# Fitting a nanobody to the protein component of bacterial ribonuclease P

An arginine sits on a loop of our target, the protein component of bacterial ribonuclease P, where both CDR1 and CDR3 of the starting nanobody reach it. Every structure and every change in binding described here is computed rather than measured.

Target: MKATKDILKTLETIKKRAHFVAMNTGGKKWVAESLILQAMPSDTLTPESGKIEIGFTVTKKVGNAVIRNRIKRRLRAVAAEIIAPKAKKGYRYNVIGRLPALTADAEKLRSDLRWCLKRLDQLDT

Starting nanobody: QVQLVETGGGLVQAGGSLRLSCAASGSTSGILDMGWFRQAPGKEREFVATIIWSSGSTYYADSVKGRFTISRDNGKNMVYLQMHSLKPEDTAIYYCAAEVFREQGPYPIEIYWGQGTQVTVSS

Predicted complex (target, then binder):
């Protein structure tokens, strides 16, 4: 009944730079056309919490804030739809935008993210 | 360390056509996609088009769909932007960009930029 409204309570924002750095050096990752997904176990959440940590990365080298914010907005929407209900809990995820994410349709973003979860063995059963 | 060099800019009348080229050199083995951005005077740099290096899939900004075509030649590490039905609003410096995968380092993607080539569309 309230499952859709509760999906957003599953997501906790990554706040520490060190957590992003740890994923870059030690996490698993998969490269899809529009995005890259990184994953590693959280050191602050357990699977029993029913929660995940989520971050979004778009390099400042792409240029202006308008471009970066557009990519991040699209990635946040897709993550709430795909990662929150389907990803293994107790993990830390980072969704990295590639340039195609600016104009790829929403179904491409969803398909790429779902594929990344599958390839990383991060789909919840 | 990817270097990008654009060629093919110039002056053209509205309704005309122009073809831009970009050559990539250096450590090119990790290129994920190559494409084009543009910056008009007094405006922010904006996305134009990109092509996925491995698959050839293309992505365009809405403002150029149907008028511009991006293509690649992987053997020569070249990307091309064929521009048709040019409008004065297309006047800008056009920059080649390459998105490159890095397995090590603080970020898994780096973006390299060319120096730009001027396109001027007169009415």
């Amino acid at each position: 009944m309230k499952a859709t409204k509760d999906i957003l309570k599953t997501l906790e924002t990554i706040k520490k730079r060190a957590h992003f750095v740890a994923m870059n050096t030690g996490g698993k990752k998969w490269v899809a056309e529009s995005l890259i997904l990184q994953a590693m176990p959280s050191d602050t959440l357990t699977p029993e919490s029913g929660k995940i940590e989520i971050g979004f990365t778009v390099t400042k080298k792409v240029g202006n804030a308008v471009i970066r914010n557009r990519i991040k907005r699209r990635l946040r929407a897709v993550a709430a739809e795909i990662i929150a209900p389907k990803a293994k809990k107790g993990y830390r995820y980072n969704v990295i935008g590639r340039l195609p994410a600016l104009t790829a349709d929403a179904e491409k973003l969803r398909s790429d993210l779902r594929w990344c979860l599958k390839r990383l063995d991060q789909l919840d059963t | 360390q990817v270097q990008l060099v654009e060629t093919g800019g110039g002056l053209v009348q509205a309704g005309g056509s122009l073809r831009l080229s970009c050559a990539a050199s250096g450590s090119t083995s990790g290129i994920l996609d190559m494409g084009w951005f543009r910056q008009a005077p007094g405006k922010e740099r904006e996305f134009v088009a990109t092509i996925i290096w491995s698959s050839g899939s293309t992505y365009y900004a809405d403002s150029v769909k149907g008028r511009f075509t991006i293509s690649r030649d992987n053997g020569k590490n070249m990307v091309y932007l064929q521009m048709h039905s040019l409008k004065p609003e297309d006047t800008a410096i056009y920059y080649c960009a390459a998105e490159v995968f890095r397995e090590q380092g603080p970020y898994p993607i780096e973006i390299y930029w060319g120096q730009g080539t001027q396109v001027t569309v007169s009415s």

Numbering runs sequentially along each chain, not by an antibody scheme. Mutations are always in the binder, and each round is compared with the parent sequence, the best design so far.

## Round 1: p.Asp33Arg and p.Pro106Tyr

In CDR1, Asp33 forms a salt bridge with that arginine, target Arg98. In CDR3, the backbone of Pro106 hydrogen-bonds to target Asn24. Does replacing both cost us predicted binding?

Result: Yes, a great deal. No reliable binding pose emerges. A long, positive side chain may crowd or repel target Arg98, but either mutation could be responsible.

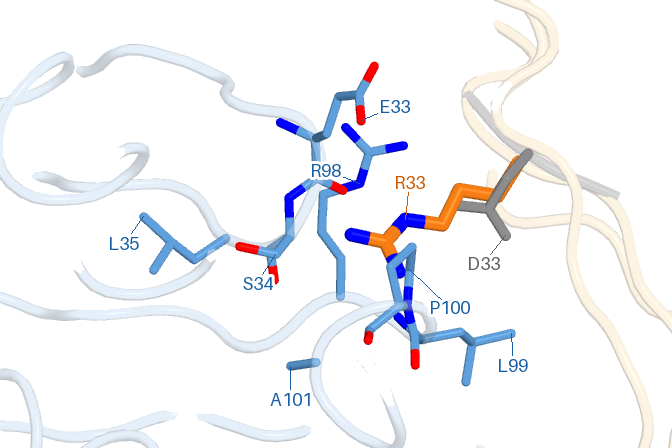
The p.Asp33Arg variant is laid onto the parent's pose near target Arg98 and Leu99, with the old side chain gray, the new one orange and target residues blue. The close-ups each come from a single predicted structure, whose polar contacts are dashed; the text follows the consensus of the predictions, so the two can differ.

## Round 2: p.Ile111Met

Ile111, in CDR3, rests against target Thr59, Lys61, Val62 and Leu99. Would methionine here be expected to mature affinity?

Result: No, predicted affinity stays about flat. Methionine keeps only target Lys61 and Leu99, so this patch seems to tolerate another hydrophobic shape.

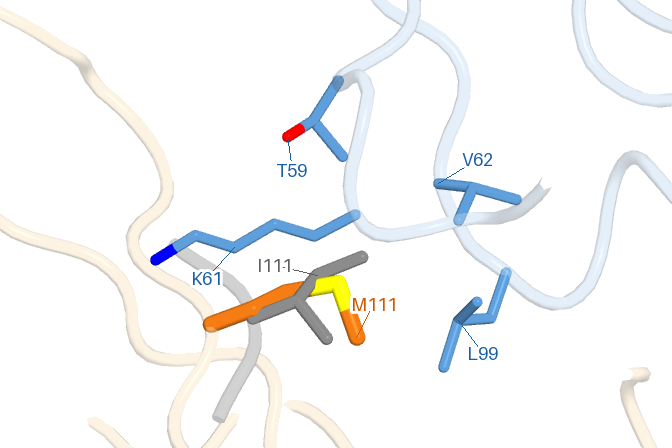
Here p.Ile111Met is shown among target Thr59, Lys61, Val62 and Leu99.

## Round 3: p.Ile52Lys and p.Tyr59Phe

In CDR2, Ile52 lies against target Glu33, while Tyr59 hydrogen-bonds to that glutamate and touches target Pro100 and Ala104. Is the variant predicted to bind more tightly or more loosely?

Result: Far more loosely, with no dependable model of the complex. Phenylalanine lacks the hydrogen-bonding hydroxyl, and lysine may fit poorly despite its complementary charge. We cannot separate the effects.

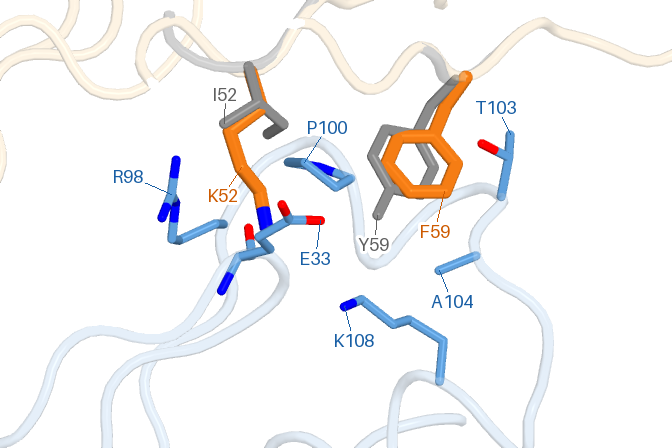
The variant with p.Ile52Lys and p.Tyr59Phe is laid onto the parent's pose near target Glu33, Pro100 and Ala104.

## Round 4: p.Leu32Trp and p.Tyr59Asn

Leu32, in CDR1, touches target Val31 and Arg98, hydrogen-bonding to the latter through its backbone. Tyr59 spans target Glu33, Pro100 and Ala104. True or false: this pair of mutations strengthens predicted binding.

Result: False; it becomes much weaker, and the binder cannot be placed with confidence. Tryptophan may be too bulky, asparagine too short, or both.

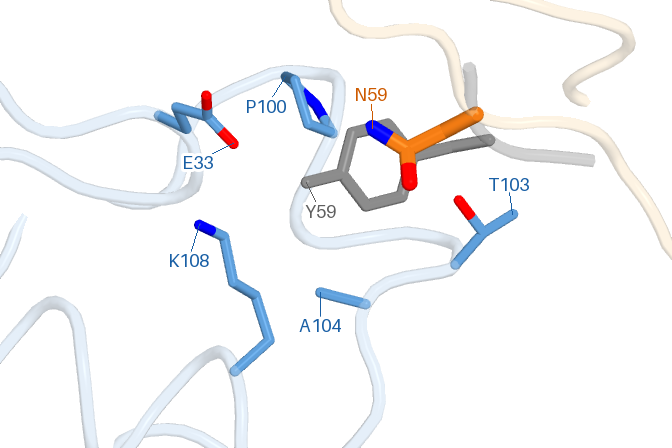
This view shows p.Tyr59Asn with target Glu33, Pro100 and Ala104.

## Round 5: p.Glu103Asp and p.Ile111Met

In CDR3, Glu103 only grazes target Lys29, and Ile111 sits on the patch around target Lys61 and Leu99. Is this variant modelled to bind more tightly than its parent?

Result: No, predicted binding is essentially unchanged. Asp103 forms a salt bridge with target Lys29, and Met111 touches target Lys61, Val62 and Leu99. Since methionine alone was neutral, the bridge appears to add little, as is common for exposed ion pairs.

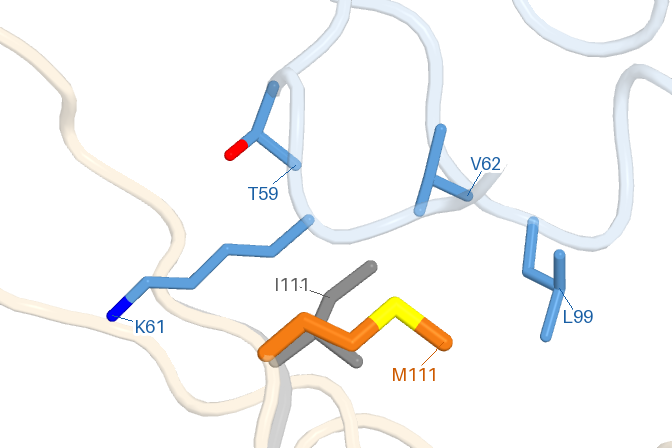
Again p.Ile111Met appears beside target Lys61, Val62 and Leu99.

## Round 6: p.Ile52Lys and p.Glu99Ser

Ile52 contacts target Glu33. The binder's Glu99, in CDR3, lies along target Arg98 and Leu99 and hydrogen-bonds to the leucine's backbone. Which way do these mutations shift expected affinity?

Result: Downward, and steeply; no convincing pose remains. Serine may not reach the target backbone, though lysine at 52, shared with round 3, is also a suspect.

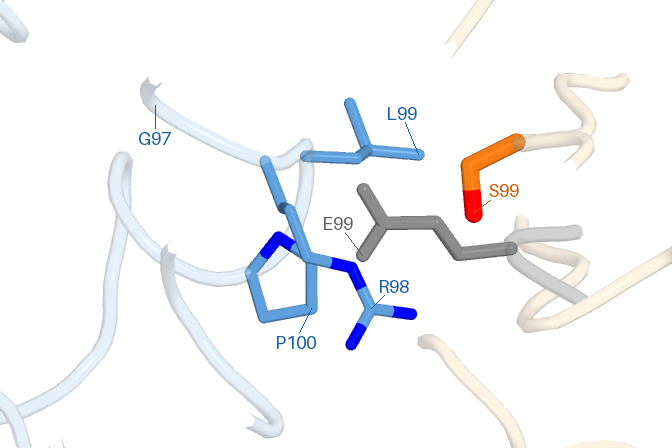
The close-up shows p.Glu99Ser beside target Arg98 and Leu99.

## Round 7: p.Thr50Trp and p.Ile52Tyr

In CDR2, Thr50 touches target Pro100, and Ile52 touches target Glu33. Do aromatic rings at both positions cost us predicted binding?

Result: Yes, the loss is large, and the model settles on no trustworthy arrangement. There is probably too little room for one or both rings.

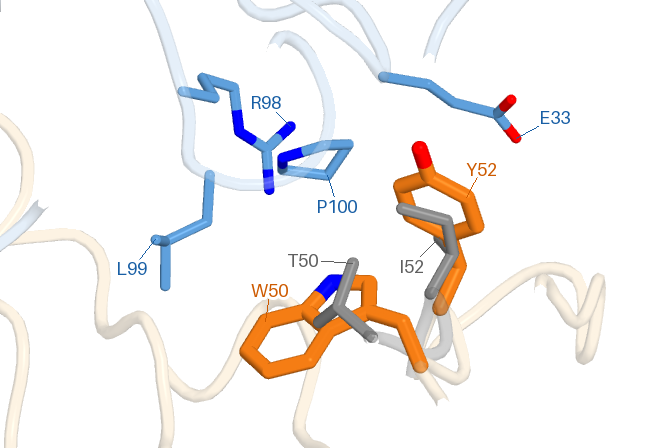
Both p.Thr50Trp and p.Ile52Tyr are drawn with target Glu33 and Pro100.

## Round 8: p.Asp33Tyr

This time only Asp33, the salt-bridge partner of target Arg98, changes. Would we expect tyrosine to mature affinity?

Result: No, predicted affinity erodes severely, and the pose is again uncertain. Tyrosine removes a charge but also adds bulk, as arginine did, so crowding is a plausible cause.

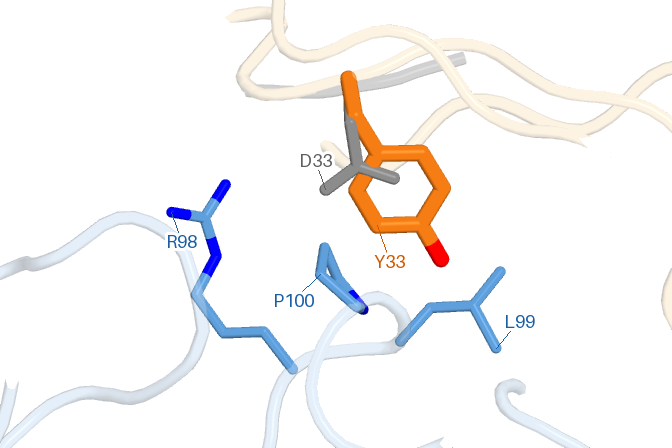
Here p.Asp33Tyr is shown near target Arg98, Leu99 and Pro100.

## Round 9: p.Glu103Arg

Glu103 makes only glancing contact with target Lys29. With its charge reversed, is the nanobody predicted to be a tighter or a looser binder?

Result: Tighter, and this becomes the parent sequence. Arg103 sits near the like charge of target Lys29, which hardly explains the gain. Elsewhere in CDR3, however, Phe101 gains contact with target Ile36, Pro106 with target Arg17, and the Gly105 backbone hydrogen-bonds to target Asn24. The loop may be better seated overall.

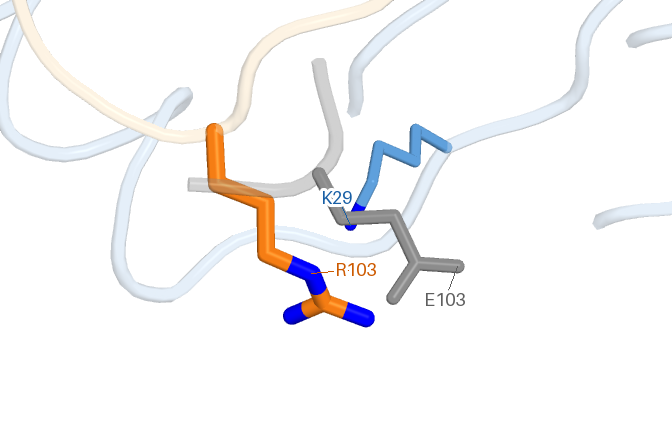
This view shows p.Glu103Arg next to target Lys29.

## Round 10: p.Pro108Phe

Pro108, in CDR3, rests on target Ile96. True or false: phenylalanine here strengthens predicted binding.

Result: False; it weakens. The ring keeps target Ile96 and adds Asn24, Lys29 and Gln38. Yet the backbone hydrogen bonds from binder Leu32 and Gly105 disappear, as does Phe101's contact with target Ile36. The larger residue probably displaces its neighbours.

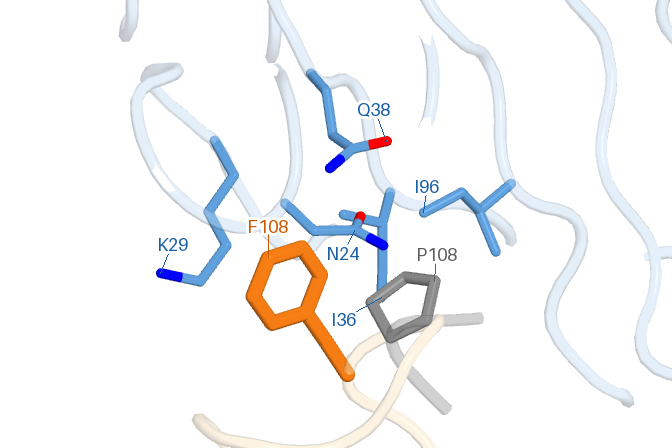
Here p.Pro108Phe is drawn among target Asn24, Lys29, Gln38 and Ile96.

## Round 11: p.Ser57Tyr

In the parent sequence, Ser57 of CDR2 hydrogen-bonds to target Glu33. Is the tyrosine variant expected to bind more tightly?

Result: No, predicted binding is weaker. Tyrosine merely brushes the glutamate, presumably because its hydroxyl is carried too far out to keep the bond.

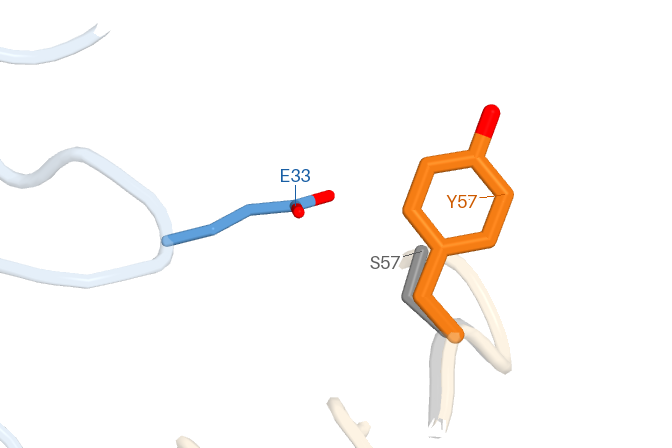
The close-up shows p.Ser57Tyr with target Glu33.

## Round 12: p.Leu32Gly

Leu32 leans on target Arg98 and hydrogen-bonds to it through the backbone. In which direction does glycine move predicted affinity?

Result: Downward. Gly32 holds no lasting contact, while binder Glu44 loses target Asn64 and Phe101 loses target Lys29. Leucine's side chain may help position the backbone that makes the bond.

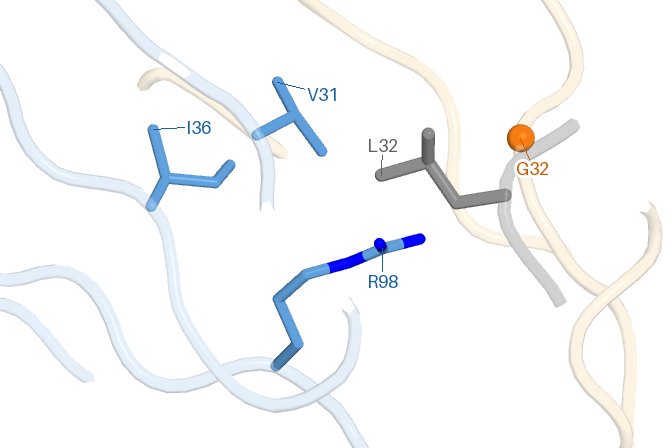
This view shows p.Leu32Gly near target Val31, Ile36 and Arg98.

## Round 13: p.Thr50Ile and p.Phe101Leu

Thr50 touches target Pro100, and Phe101 lies against target Lys29 and Ile36. Do these mutations cost us anything in modelled binding?

Result: Yes, some is lost. Ile50 adds target Leu99, and nearby binder residues gain contacts, but Leu101 only skims target Lys29, Val31 and Ile36. Losing the ring may outweigh those gains, although neither mutation is tested alone.

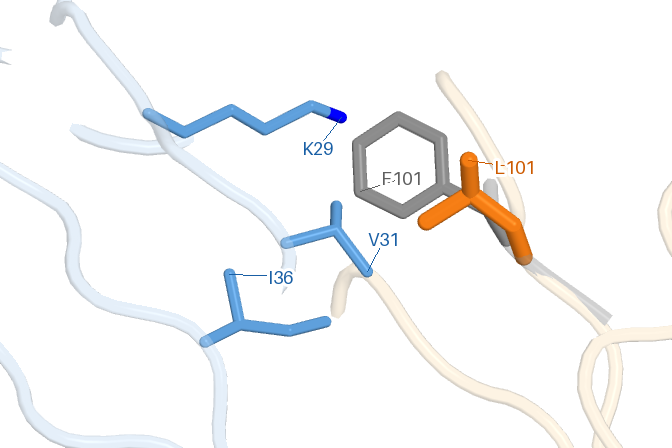
Here p.Phe101Leu is shown against target Lys29, Val31 and Ile36.

## Round 14: p.Asp33Ala and p.Ile52Val

Asp33 still pairs with target Arg98, and Ile52 still touches target Glu33. Would shrinking both be expected to mature affinity?

Result: Yes, predicted affinity improves, and both mutations enter the parent sequence. Ala33 scarcely reaches target Arg98, while Val52 keeps target Glu33. Binder Leu32 gains target Val31, Thr50 gains target Leu99, and Pro108 gains target Asn24. Smaller side chains may allow a closer fit, though neither earns the credit alone. The Asp33 salt bridge is dispensable here, which points to bulk as the trouble in round 8.

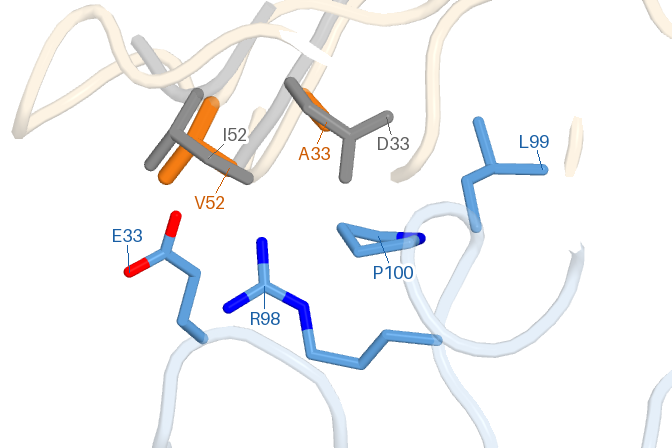
Both p.Asp33Ala and p.Ile52Val are drawn with target Glu33 and Arg98.

## Round 15: p.Glu99Asp and p.Arg102Leu

Binder Glu99 now forms a salt bridge with target Arg98, besides bonding to the backbone of target Leu99. The backbone of binder Arg102 hydrogen-bonds to target Asn24. Is the variant predicted to be tighter or looser?

Result: Much looser. Asp99 keeps both polar interactions, but the new leucine makes no stable contact. Despite gains elsewhere, Arg103 loses its hydrogen bond to target Asn24, and Phe101 loses target Ile36. CDR3 has probably shifted, through either mutation or both.

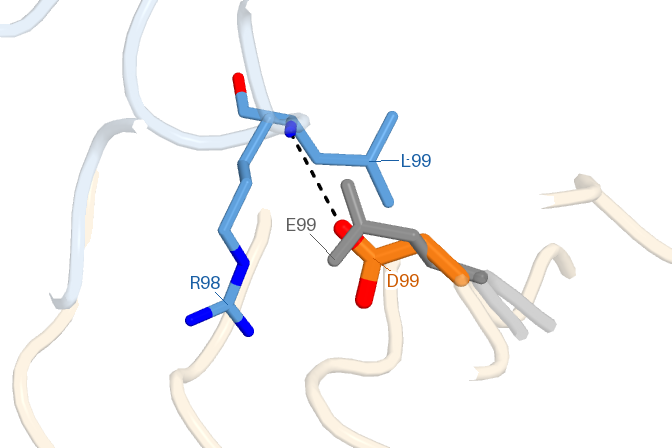
The close-up shows p.Glu99Asp beside target Arg98 and Leu99.

## What the target asks of a binder

The best design, from round 14, carries p.Asp33Ala, p.Ile52Val and p.Glu103Arg. It is predicted to bind far better than the start, with a confidently modelled interface.

Final nanobody: QVQLVETGGGLVQAGGSLRLSCAASGSTSGILAMGWFRQAPGKEREFVATIVWSSGSTYYADSVKGRFTISRDNGKNMVYLQMHSLKPEDTAIYYCAAEVFRRQGPYPIEIYWGQGTQVTVSS

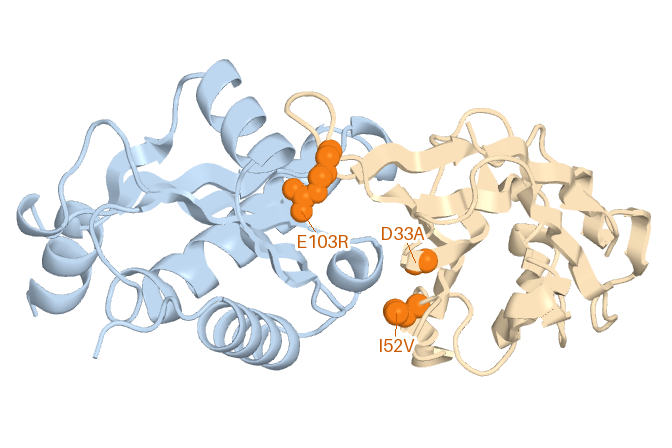
The final complex is shown with the target pale blue, the binder pale orange and the mutated side chains as orange spheres.

Around target Arg98 and Leu99, the predictions favor a binder with leucine at 32, a small residue at 33 and glutamate at 99. Facing target Glu33 and Pro100, they favor compact residues at 50 and 52, with hydroxyls from Ser57 and Tyr59.

In CDR3, they favor Phe101 against target Lys29 and Ile36, arginines at 102 and 103 in the stretch that hydrogen-bonds to target Asn24, and Pro108 on target Ile96. Position 111 accepts isoleucine or methionine. Binder Phe37, Phe47, Glu110 and Trp113 also contact the target but remain untested, and several other preferences rest on paired mutations.

The predictions argue against bulky rings at binder positions 33, 57 and 108, against glycine at 32, and, less certainly, against large residues at 50 and 52. Across these models, overall fit appears to matter more than an added salt bridge or one residue's extra contacts.